# Substitutions in a minibinder against calcium-binding protein H

The target, calcium-binding protein H from Dictyostelium discoideum: MSRIYEQIEKDVEKIIGQYDGDKNGEVTINEAIEFFKRMGSKYPEKCAIVLFKMYDLDNEGKISYDEIQEEIFKRYQDKVREDQIKQYFQDDIEAFLLRYDKNRDNRIDFKELEQCFESIGSDHPKENANHIFTEIDKNRDGYLTIAEIKNYCRNTIRSKPYYQS

The starting minibinder, 72 residues long: MSDAELVRRMKPTYERLKEAAEEVFEEDDLDDEQLEKAIYLVMQLIEYLAYGPGSSISFPTFEFELRLLDNQ

Structure prediction before any mutation:
């Protein structure tokens, strides 16, 4: 499963990039068919029809990314995301962040947050850390409490009900 | 919002996808493994379009980073 997921991600980037014609944020049925062909589907046209049956809301033969995102999050995600948020904050994120609180003062400085993003393989660890600090380090002292980071993540997920997985 | 509508909105995307795939593939005589593979491929594209780099939505949470990078 993980090998298939890595291949899908690589193939989506290649196929979408070739038809990117600047991503107006839409996927055509032909792009979906080509994706399923490259993934080795024996039924690429029908797989695309399945996708379009779920999401072609305006019947134009195109699906915007916004349509997929709205449908998934509006109809499905509120309950699942709430359960995931509870689990995420109960055990894993606090314990994970504490690995980077080297002096055990329950605070994370910029370098520690950058290292956290680096350790999970982020492509943009400085930018991600800077974004979080810009949003919540109001006194500009260069430190965030672990509780502030947890609250930021929880509030960001809720204020954009789309963000999930 | 009625209770029935609320339950429908909480129905997992997988179940909706499975119903659509069963309808589209009704006449193709797929065995369970073949149908599951088709559903899985469509689900992977849906998830990438909803959450991945081509999305218009930003994902700043650590959970999202962990899912996308998967130990990279």
């Amino acid at each position: 499963m993980s090998r298939i997921y890595e291949q899908i991600e690589k193939d989506v980037e290649k196929i979408i990039g070739q038809y990117d014609g600047d991503k107006n944020g839409e996927v055509t049925i032909n792009e979906a068919i080509e994706f399923f062909k490259r993934m080795g589907s024996k039924y690429p046209e029908k797989c695309a029809i399945v996708l379009f049956k779920m999401y072609d809301l305006d019947n134009e033969g195109k699906i915007s990314y916004d349509e997929i995102q709205e449908e998934i999050f509006k109809r499905y995600q509120d309950k699942v995301r709430e359960d995931q948020i509870k689990q995420y904050f109960q055990d894993d994120i606090e314990a994970f962040l504490l690995r980077y609180d080297k002096n055990r003062d329950n605070r994370i400085d910029f370098k520690e947050l950058e290292q956290c993003f680096e350790s999970i393989g982020s492509d943009h660890p400085k930018e991600n850390a800077n974004h979080i600090f810009t949003e919540i380090d109001k006194n500009r002292d260069g430190y965030l409490t672990i509780a502030e980071i947890k609250n930021y993540c929880r509030n960001t997920i809720r204020s954009k009900p789309y963000y999930q997985s | 919002m009625s209770d029935a509508e609320l339950v429908r909105r909480m129905k997992p995307t997988y179940e909706r996808l499975k119903e659509a795939a069963e309808e589209v593939f009704e006449e193709d005589d797929l065995d369970d493994e073949q149908l599951e593979k088709a559903i899985y491929l469509v689900m992977q594209l849906i998830e990438y379009l909803a959450y991945g780099p081509g999305s218009s939505i930003s994902f700043p949470t650590f959970e999202f980073e962990l899912r996308l990078l998967d130990n990279q």

The site is a mostly helical surface with a hydrophobic centre, which includes target F35, F36, V50, L51, M54 and I72. Charged target residues such as K46, K53, E71 and R75 border it, and the binder meets it mainly through helices 1 and 2. However plausible they seem, all structures and binding effects here are computed, not measured. Each mutant is compared with its parent, the best design up to that point, and substitutions always refer to the binder.

1. E47, in helix 2, has no lasting contact with the target. Can you tell whether E47A compromises binding? It doesn't; predicted binding is far stronger, and this mutant becomes the parent. A47 makes no lasting contact either, but the binder shifts. Its P12 meets target K79, and its T13 hydrogen-bonds to target E71 and rests against I72, while binder R16 loses a salt bridge to E71. Removing the charge may allow a better seating, though no direct contact explains the gain.

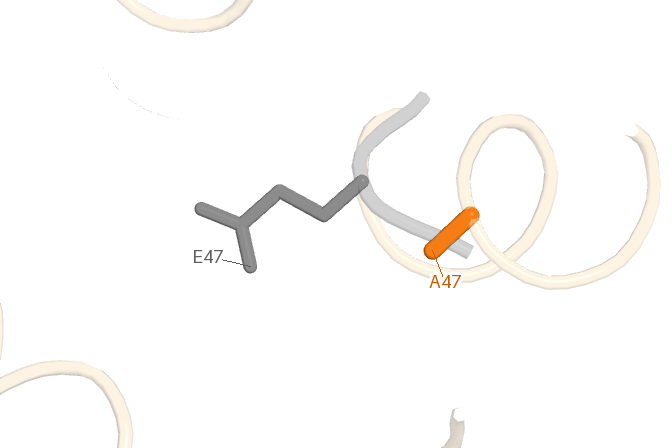
E47A, with no target residue near enough to draw; close-ups show the old side chain in gray, the new in orange and target residues in blue. Each close-up shows one of several predicted models, with close polar atoms joined by dashes; the text follows the consensus of the predictions, so the two can differ.

2. In helix 1, T13 engages target E71 and I72, while E15 has no partner. L49 in helix 2 nestles among target V27, Y65 and I68, and loop residue G52 grazes target Y19. Does T13I+E15R+L49F+G52S make a better binder? No, a far worse one is predicted, and the parent stays. No reliable placement emerges. Losing the threonine hydroxyl or crowding the leucine's pocket could be responsible, but neither is tested alone.

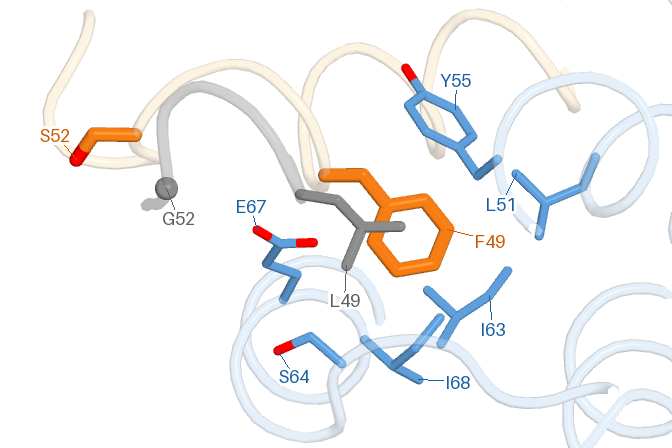
L49F and G52S, with the parent overlaid on the new pose, near target L51, Y55, I63 and I68.

3. L68, in helix 3, makes no consistent contact. So, L68I: good idea or bad idea for binding? Neither, really. Predicted binding holds steady, and the parent is kept. The isoleucine also lacks a partner, and despite some contact changes elsewhere, exchanging similar side chains off the interface probably matters little.

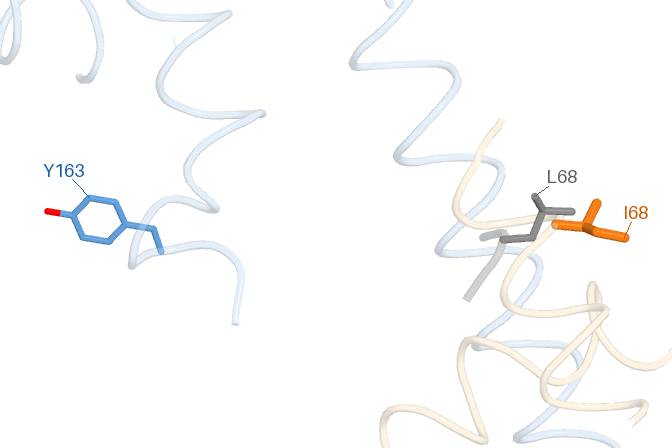
L68I, shown with target Y163.

4. Loop residue D29, Q34 in helix 2, and E63 and F64 in helix 3 all lack regular target partners. Does D29G+Q34E+E63L+F64K improve binding, or is it a liability? It improves predicted binding slightly, and all four substitutions are carried forward. E34 brushes target K42, and binder F59 reaches target Y5. Attraction between glutamate and lysine may help, but no single substitution can take the credit.

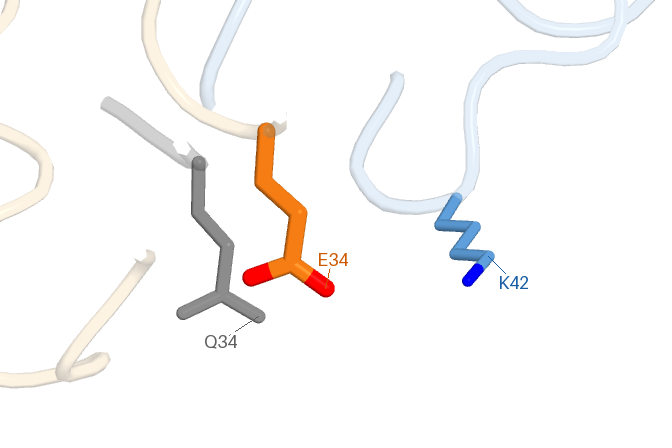
Q34E, shown with target K42.

5. L17 in helix 1 leans on target M54, whereas K37 in helix 2, loop residue S55 and L68 have no firm contacts. In the computational model, does L17A+K37R+S55V+L68A tighten or loosen the complex? It tightens it, giving a new parent. A17 still touches M54, binder R16 gains a hydrogen bond to the backbone of target K53, and binder Y48 meets target F35. The smaller alanine may let helix 1 settle more comfortably, although its effect cannot be separated from the others.

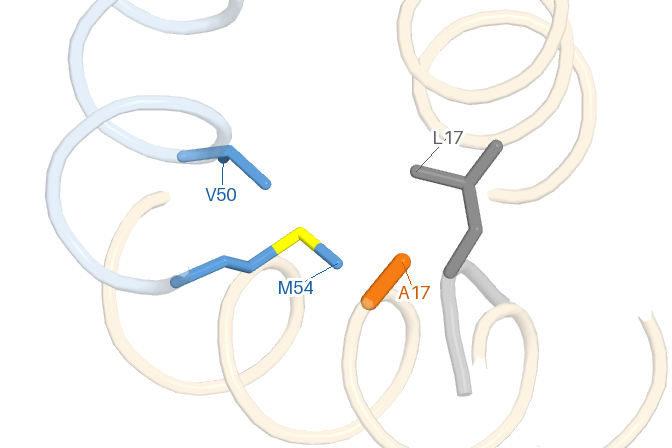
L17A, shown with target V50 and M54.

6. Along helix 1, R9 touches target Y76, T13 hydrogen-bonds to target E71, and A21 meets target V50. Loop residue D28 forms a salt bridge with target K46. Can you tell whether R9W+T13R+A21V+D28E compromises binding? Yes, predicted binding is severely compromised, so the parent stands. V21 and E28 keep the old partners, but the binder moves, and W9 and R13 both turn to target D11. Binder M10 and P12 lose their hold on target I72, R75 and K79, which suggests that the new polar contacts are a poor exchange for the previous seating of helix 1.

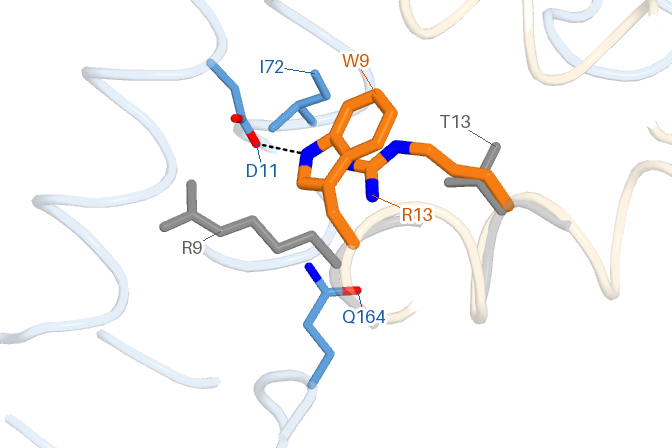
T13R and R9W, with the parent overlaid on the new pose, near target D11, I72 and Q164.

7. R8, in helix 1, only skims target Y76. Does R8E make a better binder? Yes, a slightly better one by prediction, and it becomes the parent. E8 lies against Y76 and hydrogen-bonds to it. A carboxylate is a good acceptor for a tyrosine hydroxyl, and its charge may also suit a target helix carrying R75 and K79.

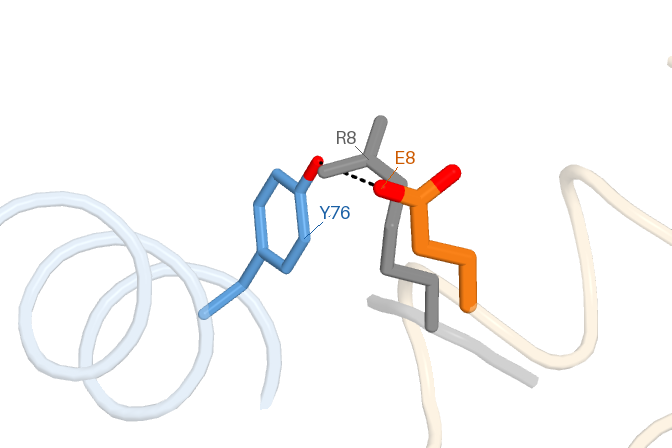
R8E, shown with target Y76.

8. Loop residue V55 makes glancing contact with target E9. Is the reversion V55S a good idea or a bad idea? Neither; predicted affinity is about the same, and the parent keeps its valine. S55 lightly touches target M1 and E9, while binder D3 gains a salt bridge with target R3. Position 55 seems tolerant, so S55V probably did not drive the gain in mutant 5.

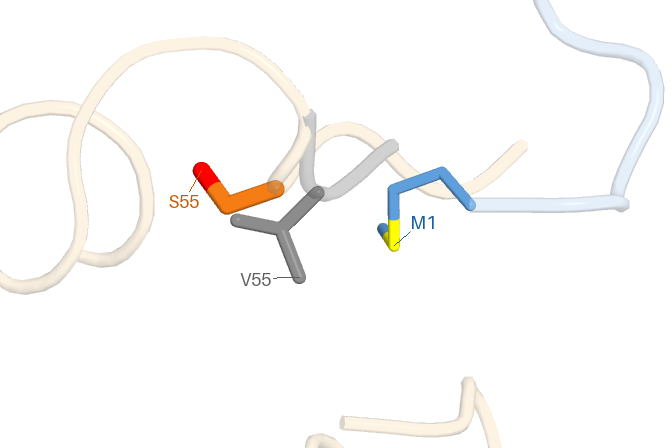
V55S, shown with target M1.

9. In helix 1, P12 rests on target R75 and K79, R16 on target M54 and R75, and F25 on target Y43 and K46. Y40 in helix 2 grazes target Y5. Does P12N+R16Q+F25M+Y40M improve binding, or is it a liability? It is a large predicted liability and is dropped. N12 and Q16 both hydrogen-bond to R75, M25 keeps the old partners, and M40 has none. However, the hydrogen bonds from binder E8 and T13 disappear. Relieving the like-charge pairing of R16 with R75 apparently cannot offset the combined disturbance.

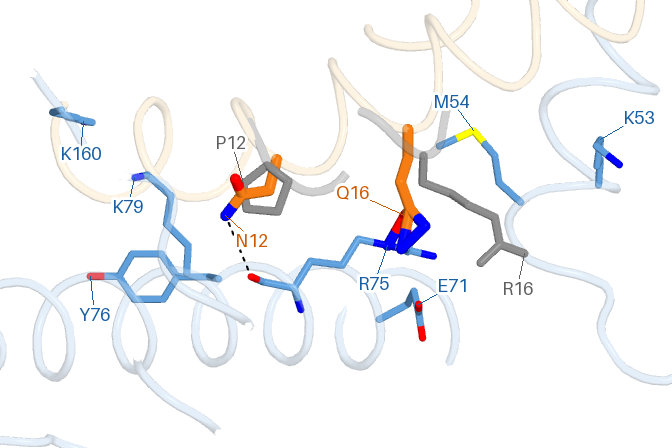
R16Q and P12N, shown with target M54, E71, R75, Y76 and K79.

10. L49, in helix 2, sits among target I16, V27, Y65 and I68. Does L49D tighten or loosen the modelled complex? It loosens it greatly, and the parent stays. The binder can no longer be placed with confidence. The likely reason is that aspartate gives up the leucine's hydrophobic fit and brings a charge that is costly to bury in this pocket.

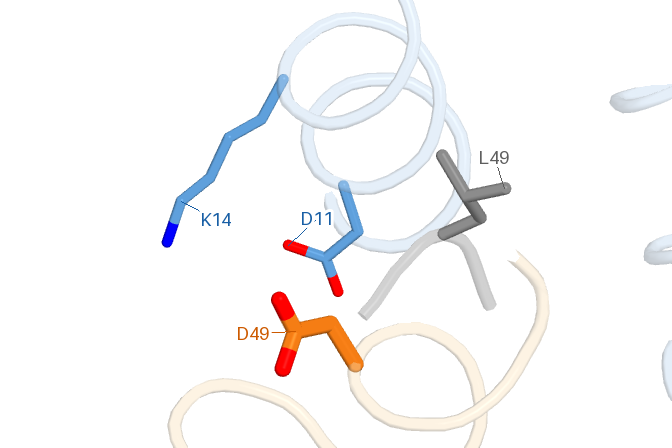
L49D, with the parent overlaid on the new pose, near target D11 and K14.

11. E19, in helix 1, has no persistent partner. Can you tell whether E19H compromises binding? No, predicted binding is intact but essentially unchanged, so the parent is retained. H19 hydrogen-bonds to target Y163 and Q164, and binder R16 forms a salt bridge with target E71, while binder E8 loses its bond to target Y76. The changes may cancel, or contacts so near the end of the target chain may be worth little.

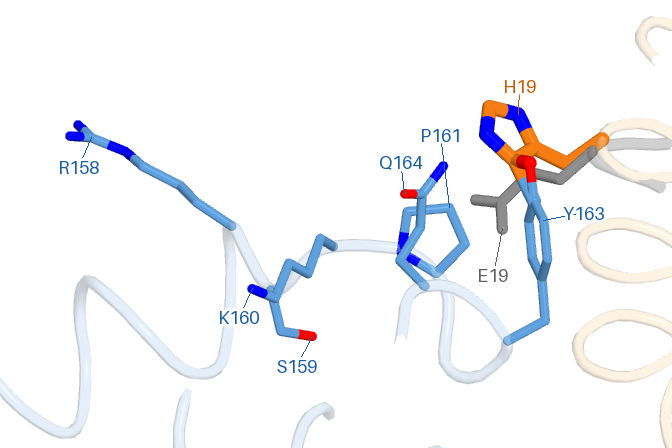
E19H, shown with target P161, Y163, Q164 and their neighbours.

12. In helix 1, R16 touches target M54 and R75, and E19 is free. L41 in helix 2 fits against target F36, M39 and S41, and loop residue S56 meets target E9. Does R16Y+E19N+L41S+S56R make a better binder? No, a worse one is predicted, and it is set aside. Y16 hydrogen-bonds to the backbone of M54, N19 brushes target S159 and P161, and R56 forms a salt bridge with E9. The binder's new serine at 41, however, reaches only F36, and binder E8 loses its hydrogen bond. Lost hydrophobic packing may outweigh the added polar contacts.

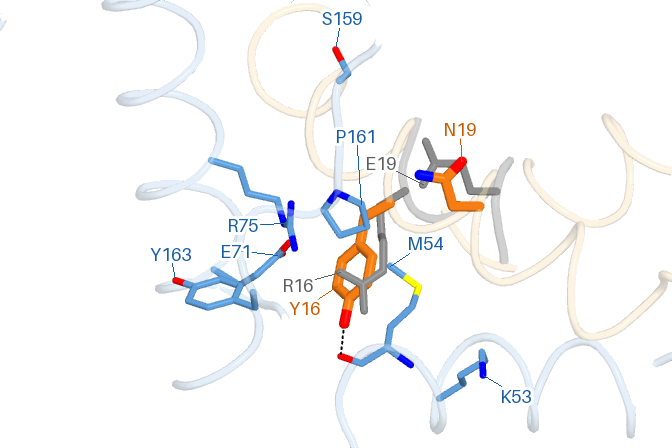
R16Y and E19N, shown with target M54, E71, R75, S159 and P161.

13. In helix 1, M10 and T13 both touch target I72, and T13 bonds to target E71. In helix 2, L45 lies against target A32, F35 and F36, and the backbone of A50 hydrogen-bonds to target Q69. So, M10L+T13I+L45Q+A50I: good idea or bad idea? Bad idea; predicted binding drops sharply, and the parent remains. There is no dependable arrangement from which to read contacts. A polar glutamine in an aromatic patch is one suspect, as are the lost hydroxyl at 13 and the added bulk at 50.

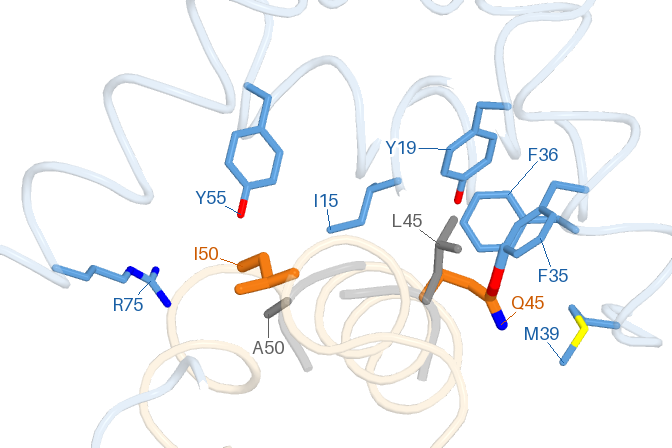
L45Q and A50I, with the parent overlaid on the new pose, near target F35, F36, M39 and Y55.

14. K11 in helix 1 has no regular partner. In helix 2, Y40 and Q44 skim target Y5 and F35 respectively, and A50 makes its backbone bond to target Q69. Does K11R+Y40L+Q44Y+A50F improve binding, or is it a liability? It is a predicted liability and is not adopted. R11 and L40 find no partners, while Y44 meets target V12 and I16, and F50 meets target Q69, I72 and F73. The hydrogen bonds from binder positions 8 and 50 are lost, so the larger rings may be nudging the binder out of its preferred fit.

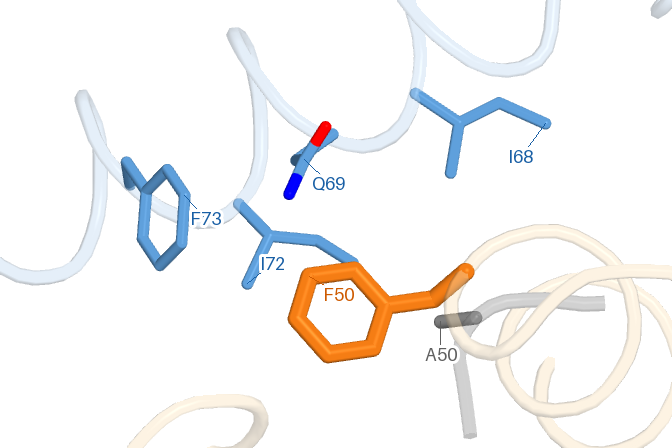
A50F, shown with target I68, Q69, I72 and F73.

The best design overall is mutant 7, which carries R8E+L17A+D29G+Q34E+K37R+E47A+S55V+E63L+F64K+L68A. It is predicted to bind far better than the start, with moderate confidence in the modelled interface.

Its sequence is: MSDAELVERMKPTYERAKEAAEEVFEEDGLDDEELERAIYLVMQLIAYLAYGPGVSISFPTFLKELRALDNQ

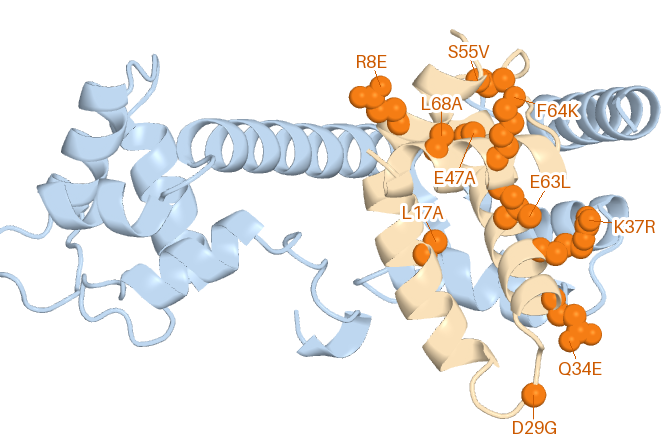
The whole final complex, with the target in pale blue, the binder in pale orange and side chains that differ from the start as orange spheres.

For this target, the predictions favor a hydrophobic face on binder helix 2, formed by L41, V42, L45, I46 and L49, with the clearest evidence for leucine at 49. Beside that face, alanine is strongly preferred to glutamate at 47. On helix 1, the favored design has glutamate at 8 for target Y76, threonine at 13 for target E71, and small alanines at 17 and 21 against target M54 and V50. Binder V24 and F25 extend the nonpolar surface, while binder E23 and D28 pair with target K53 and K46.

The predictions argue against putting aspartate in the pocket that L49 fills. More tentatively, since these substitutions come in groups, they disfavor polar residues at 41 and 45, bulkier ones at 49 and 50, and replacing T13. They favor preserving the central fit over collecting extra contacts at the edge.